Side-chain substitutions in a nanobody against a Rhizomicrobium regulator

The target is a transcriptional regulator with an XRE-family HTH domain, from Rhizomicrobium.

Target sequence: MSPKTANAIDTYVAGRLRSYRRQLGLSQADVAKKIGITFQQIQKYEAGINRVGAGRLFQIASLYAIPVQDFFPNGPVADDAAKRSAQTNEVAAFASSIDGLRLCEAFLGIKEAKQRRVILSLIEEIQQQGQRELVSDTV

Starting nanobody, numbered sequentially along the chain: DVQLVESGGGVVQPGGSLRLSCVASGYTVSRSVSGWYRQAPGKEREKVAHIFPNGWTNYADSAKGRFTISRDESKNTVYLQMNSLRPEDTAAYYCRAFSRQYSRLYWGQGTLVTVSS

All structures and effects on binding described here are computed predictions, not measurements.

The first mutant combines P53->I in CDR2 with R100->Y in CDR3. Compared with the starting nanobody, which serves as the reference, the predicted outcome is a loss. Neither molecule is placed reliably on the target, so contacts cannot explain the difference.

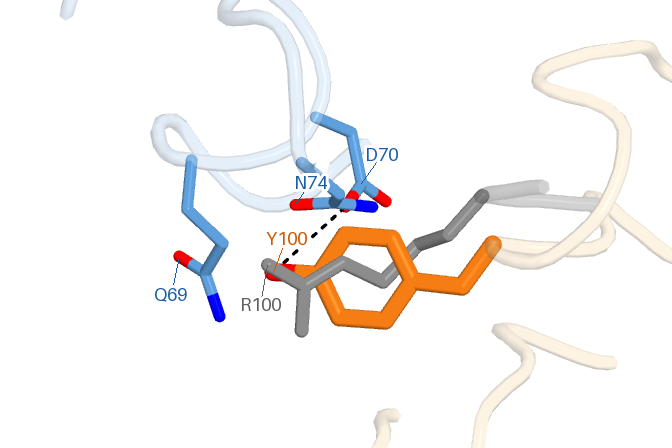
R100->Y near target Q69, D70 and N74, with the old binder overlaid on the new pose (old side chain gray, new orange, target residues blue). In every panel, a dashed line is a polar contact in that particular model; the discussion ignores those that don't recur across predictions.

L105->F, in CDR3, is a large predicted gain for binding. The leucine version has no dependable placement, whereas the phenylalanine rests against Y20, Q23 and L24 on a target helix. A broad, nonpolar ring plausibly covers this patch well enough to anchor the nanobody. This mutant becomes the reference.

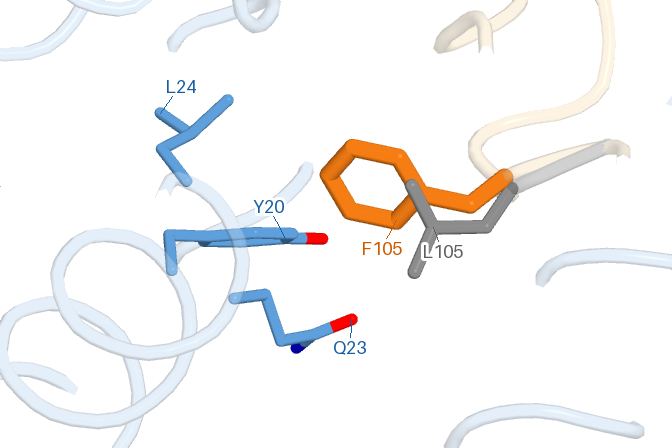
L105->F with target Y20, Q23 and L24, the old binder overlaid on the new pose.

With F52->L in CDR2, modelled binding gets worse. The phenylalanine lies against target L24, L26 and Y64, but the leucine only grazes target P67, in a different binding arrangement. The smaller side chain apparently cannot hold the same hydrophobic cluster.

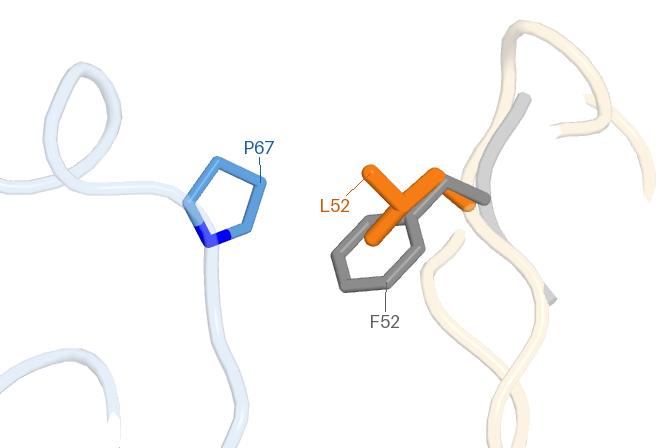
F52->L with target P67, the old binder overlaid on the new pose.

The pairing of V33->L in CDR1 with W56->D in CDR2 is predicted to be strongly detrimental. In the reference, V33 contacts target L24, and W56 lies across target L26, K34 and L63. The mutant has no reliable placement. Aspartate brings charge to a largely nonpolar surface and leucine may crowd its site, but the two effects cannot be separated.

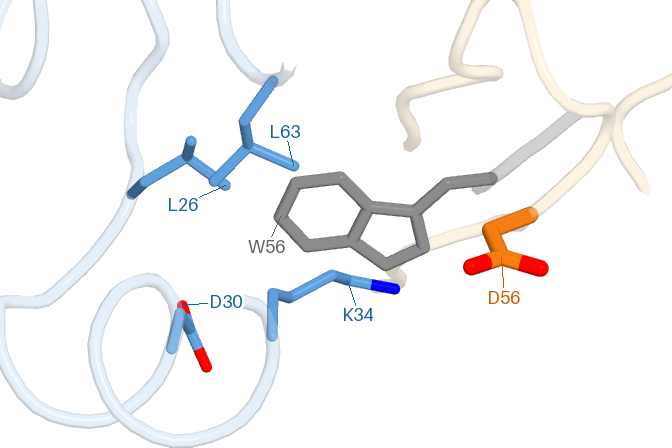
W56->D with target L26, D30, K34 and L63.

For F52->L together with Y102->M in CDR3, the computed outcome is a large loss. The ring that meets target L24, L26 and Y64 is gone, and no convincing complex forms. The drop exceeds that for F52->L alone, suggesting that methionine adds harm, although the faint contact of Y102 with target R84 hardly explains why.

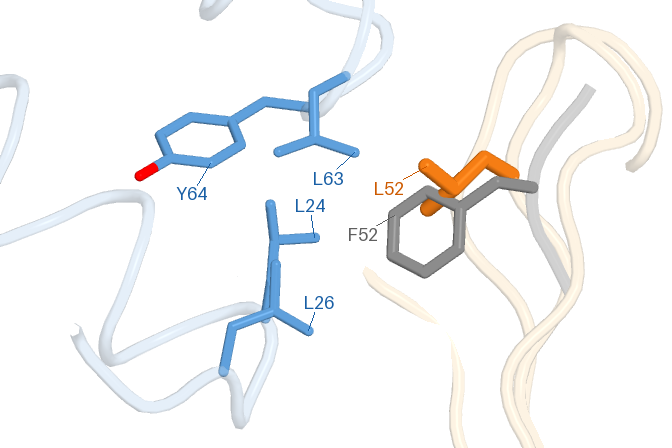
F52->L with target L24, L26, L63 and Y64.

R104->E, in CDR3, is a predicted loss for binding. Arginine only brushes target Q87, and glutamate finds no lasting partner. Binder F52 also loses its contact with target Y64, so the charge reversal may act indirectly.

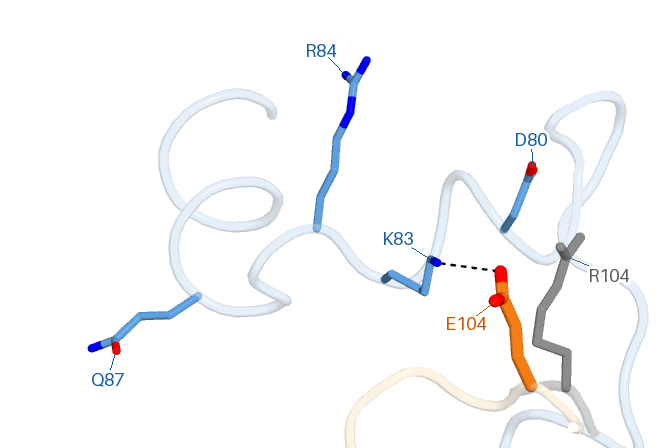
R104->E with target D80, K83, R84 and Q87.

When Y102->D and S103->K are combined in CDR3, expected binding gets worse. Aspartate gives up the light touch on target R84. Lysine lies against target D70 without the hydrogen bond that serine makes, and the nanobody moves. Opposite charges do not guarantee a good pairing, though either substitution could be responsible.

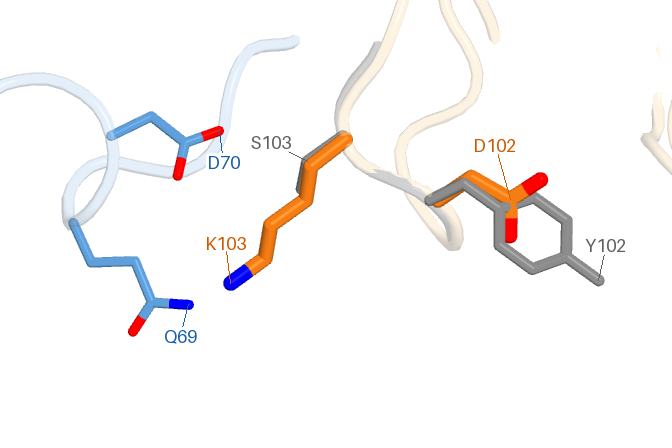
S103->K and Y102->D with target Q69 and D70, the old binder overlaid on the new pose.

R104->K is likely neutral for binding, by prediction, and the reference is retained. The marginal contact with target Q87 disappears and the nanobody shifts, at no evident cost. Set beside the glutamate result, this suggests that charge matters more here than that contact.

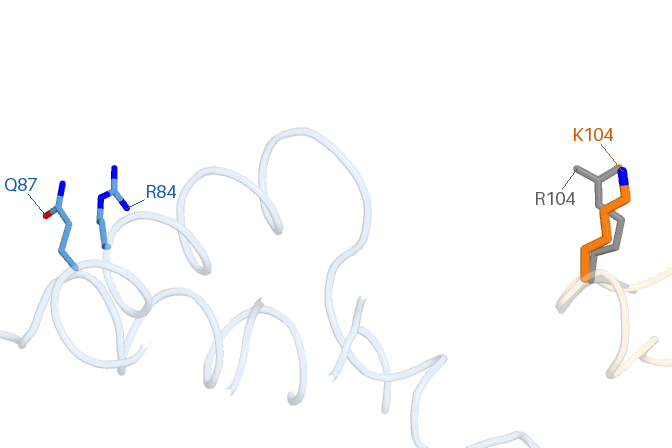
R104->K with target R84 and Q87.

For V33->L with F98->L in CDR3, the predicted outcome is a large loss. The reference sets V33 against target L24 and F98 against target I66, while the mutant cannot be positioned with confidence. Both mutants containing L33 fare badly, which is consistent with crowding, but each also removes an aromatic contact.

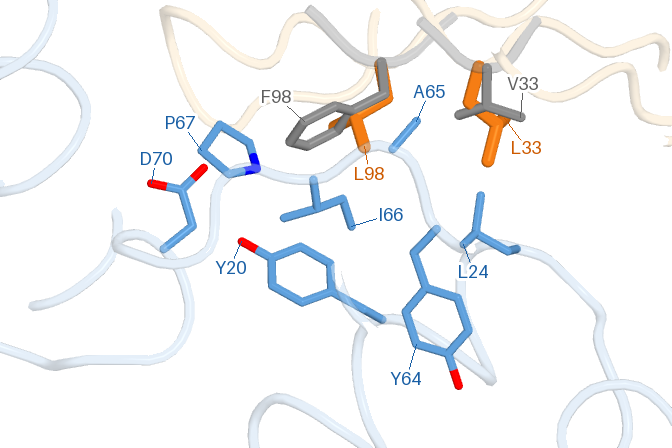
F98->L and V33->L, overlaid on the earlier pose, with target Y20, L24, Y64, A65, I66, P67 and D70.

S32->F in CDR1, combined with F105->Y, is a large computed loss for binding. S32 has no persistent target contact, whereas F105 covers target Y20, Q23 and L24. The mutant lacks a dependable binding mode. Either the new bulk at 32 or the hydroxyl at 105 could be at fault.

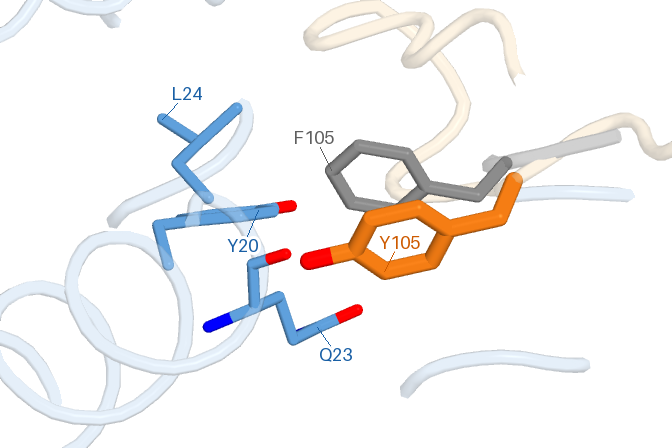
F105->Y, overlaid on the earlier pose, with target Y20, Q23 and L24.

With F105->T, predicted binding gets worse. Threonine does not maintain the ring's contacts, and the nanobody resettles. Binder F98 moves from target I66 to Q23, binder Y102 reaches target Y20 and I66, and binder Y37 and R96 lose their hydrogen bonds to the target Q23 backbone. The ring thus seems to keep neighboring contacts in register.

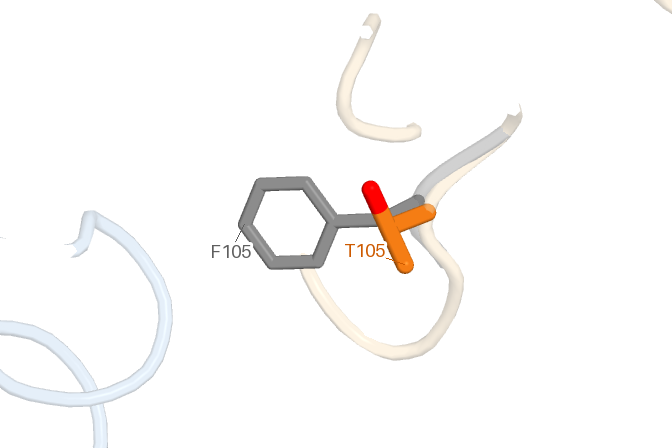
F105->T, the old binder overlaid on the new pose, with no target residue close enough to be drawn.

N54->D in CDR2 with Q101->R in CDR3 is predicted to be beneficial. Neither original residue holds a consistent target contact. After a shift in position, D54 just reaches target K34, while R101 remains without a regular partner. Attraction between aspartate and lysine may help, but these sparse contacts leave the cause uncertain. Both substitutions enter the reference.

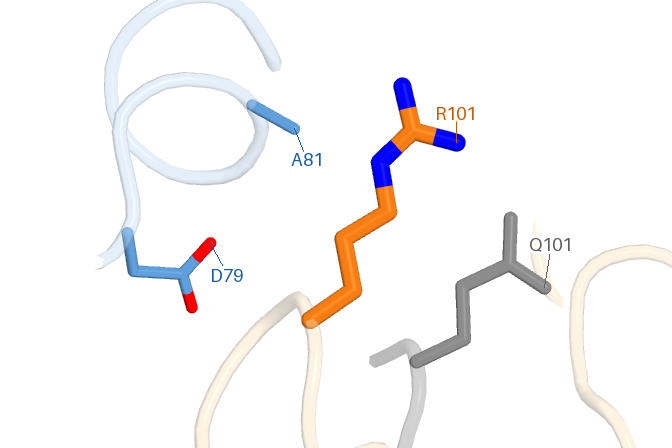
Q101->R with target D79 and A81.

For V33->A with R96->Q in CDR3, the modelled outcome is a gain. Alanine exchanges valine's firm contact with target L24 for light contacts with L24, Y64 and A65. Glutamine preserves arginine's hydrogen bond to the target Q23 backbone. The nanobody adjusts, and its framework Y37 gains a hydrogen bond to the target G25 backbone. Smaller side chains may allow a closer fit, although neither can be credited alone. Both are carried forward.

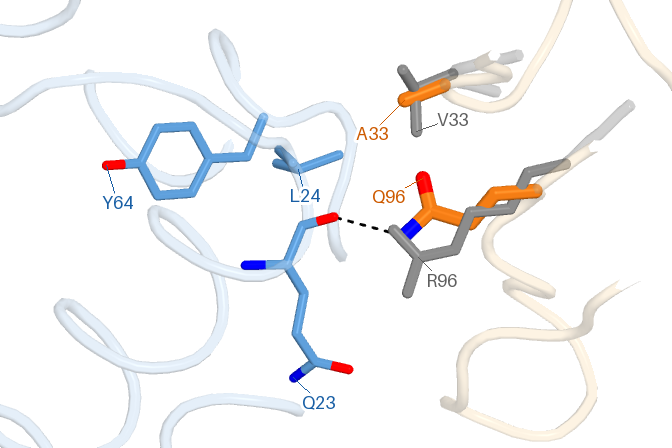
V33->A and R96->Q with target Q23, L24 and Y64.

R31->G in CDR1 with F52->Y is a predicted loss for binding. Glycine drops a faint contact with target A65. Tyrosine keeps target L24 and Y64 but loses L26, and binder N58 no longer hydrogen-bonds to target D30. The hydroxyl may disturb the hydrophobic cluster, or glycine may loosen its loop.

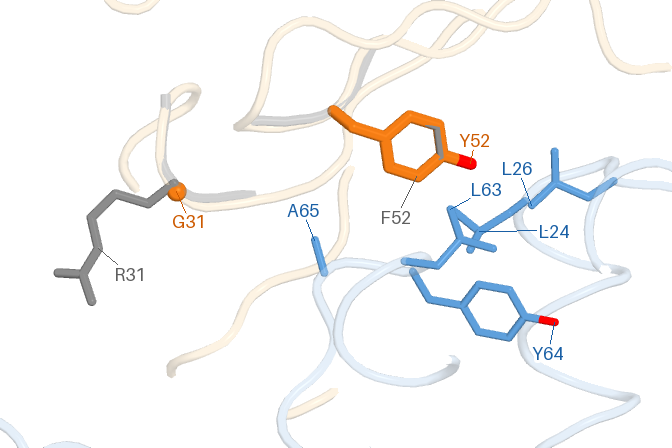
F52->Y and R31->G with target L24, L26, L63, Y64 and A65, the old binder overlaid on the new pose.

With F105->Y alone, computed binding gets much worse. The fit against target Y20, Q23 and L24 gives way to an uncertain placement. One added hydroxyl suffices, perhaps because it lacks room or is buried without a partner. It could also account for the earlier result with S32->F.

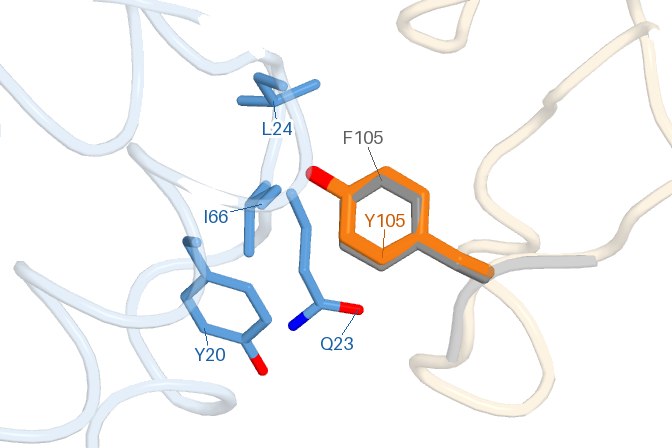
F105->Y, overlaid on the earlier pose, with target Y20, Q23, L24 and I66.

R31->P with S103->G is predicted to be detrimental. Proline grazes target A65 much as arginine does. Glycine loses the hydrogen bond to target D70 and only skims D70 and Y20. That missing bond is a plausible cause, though both substitutions also alter backbone flexibility.

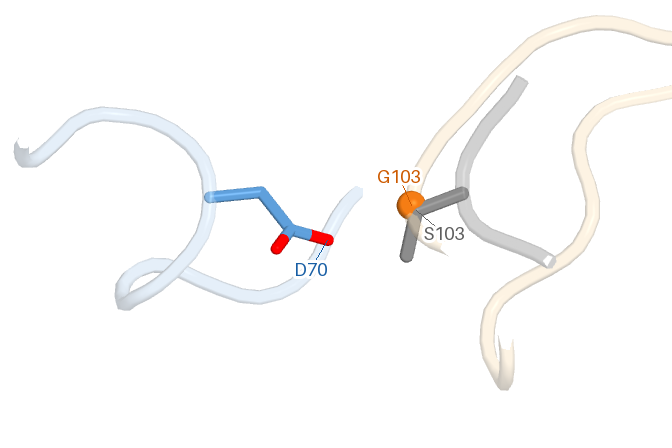
S103->G with target D70.

The best design carries V33->A, N54->D, R96->Q, Q101->R and L105->F. Its predicted binding is far better than that of the starting nanobody, and its interface is modelled with moderate confidence.

Final sequence: DVQLVESGGGVVQPGGSLRLSCVASGYTVSRSASGWYRQAPGKEREKVAHIFPDGWTNYADSAKGRFTISRDESKNTVYLQMNSLRPEDTAAYYCQAFSRRYSRFYWGQGTLVTVSS

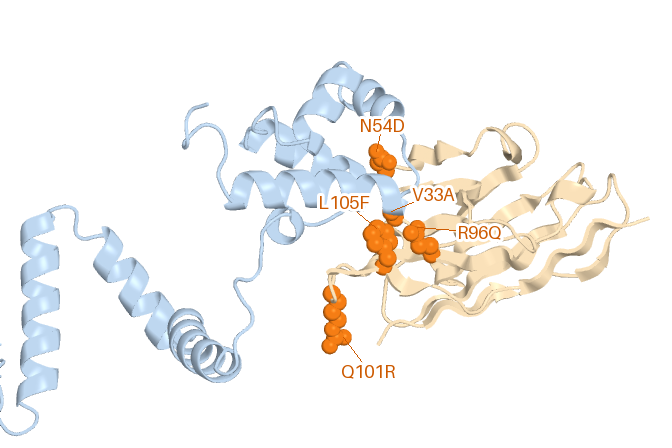
The final complex, with the target pale blue, the binder pale orange and side chains that differ from the start as orange spheres.

The predictions favor a binder that covers the target's hydrophobic helix surfaces with aromatic rings. The clearest preferences are phenylalanine at 105, against target Y20, Q23 and L24, and at 52, against target L24, L26 and Y64. Binder W56 extends this cover to target L26, K34 and L63, while binder P53, F98 and R100 meet target A65, I66 and P67, respectively.

Polar groups appear to set the alignment. Binder Y37, K47, H50 and Q96 hydrogen-bond to the target backbone from Q23 to G25, and binder R100 to that of A65. Binder N58 and S103 bond to target D30 and D70, respectively. With less certainty, the predictions also favor a small residue at binder position 33, a positive one at 104, and D54 together with R101. They disfavor smaller side chains at 52 or 105, tyrosine at 105 and glutamate at 104. Replacing W56, F98 or S103, or placing tyrosine at 52, also looks unfavorable, though the evidence comes only from paired substitutions.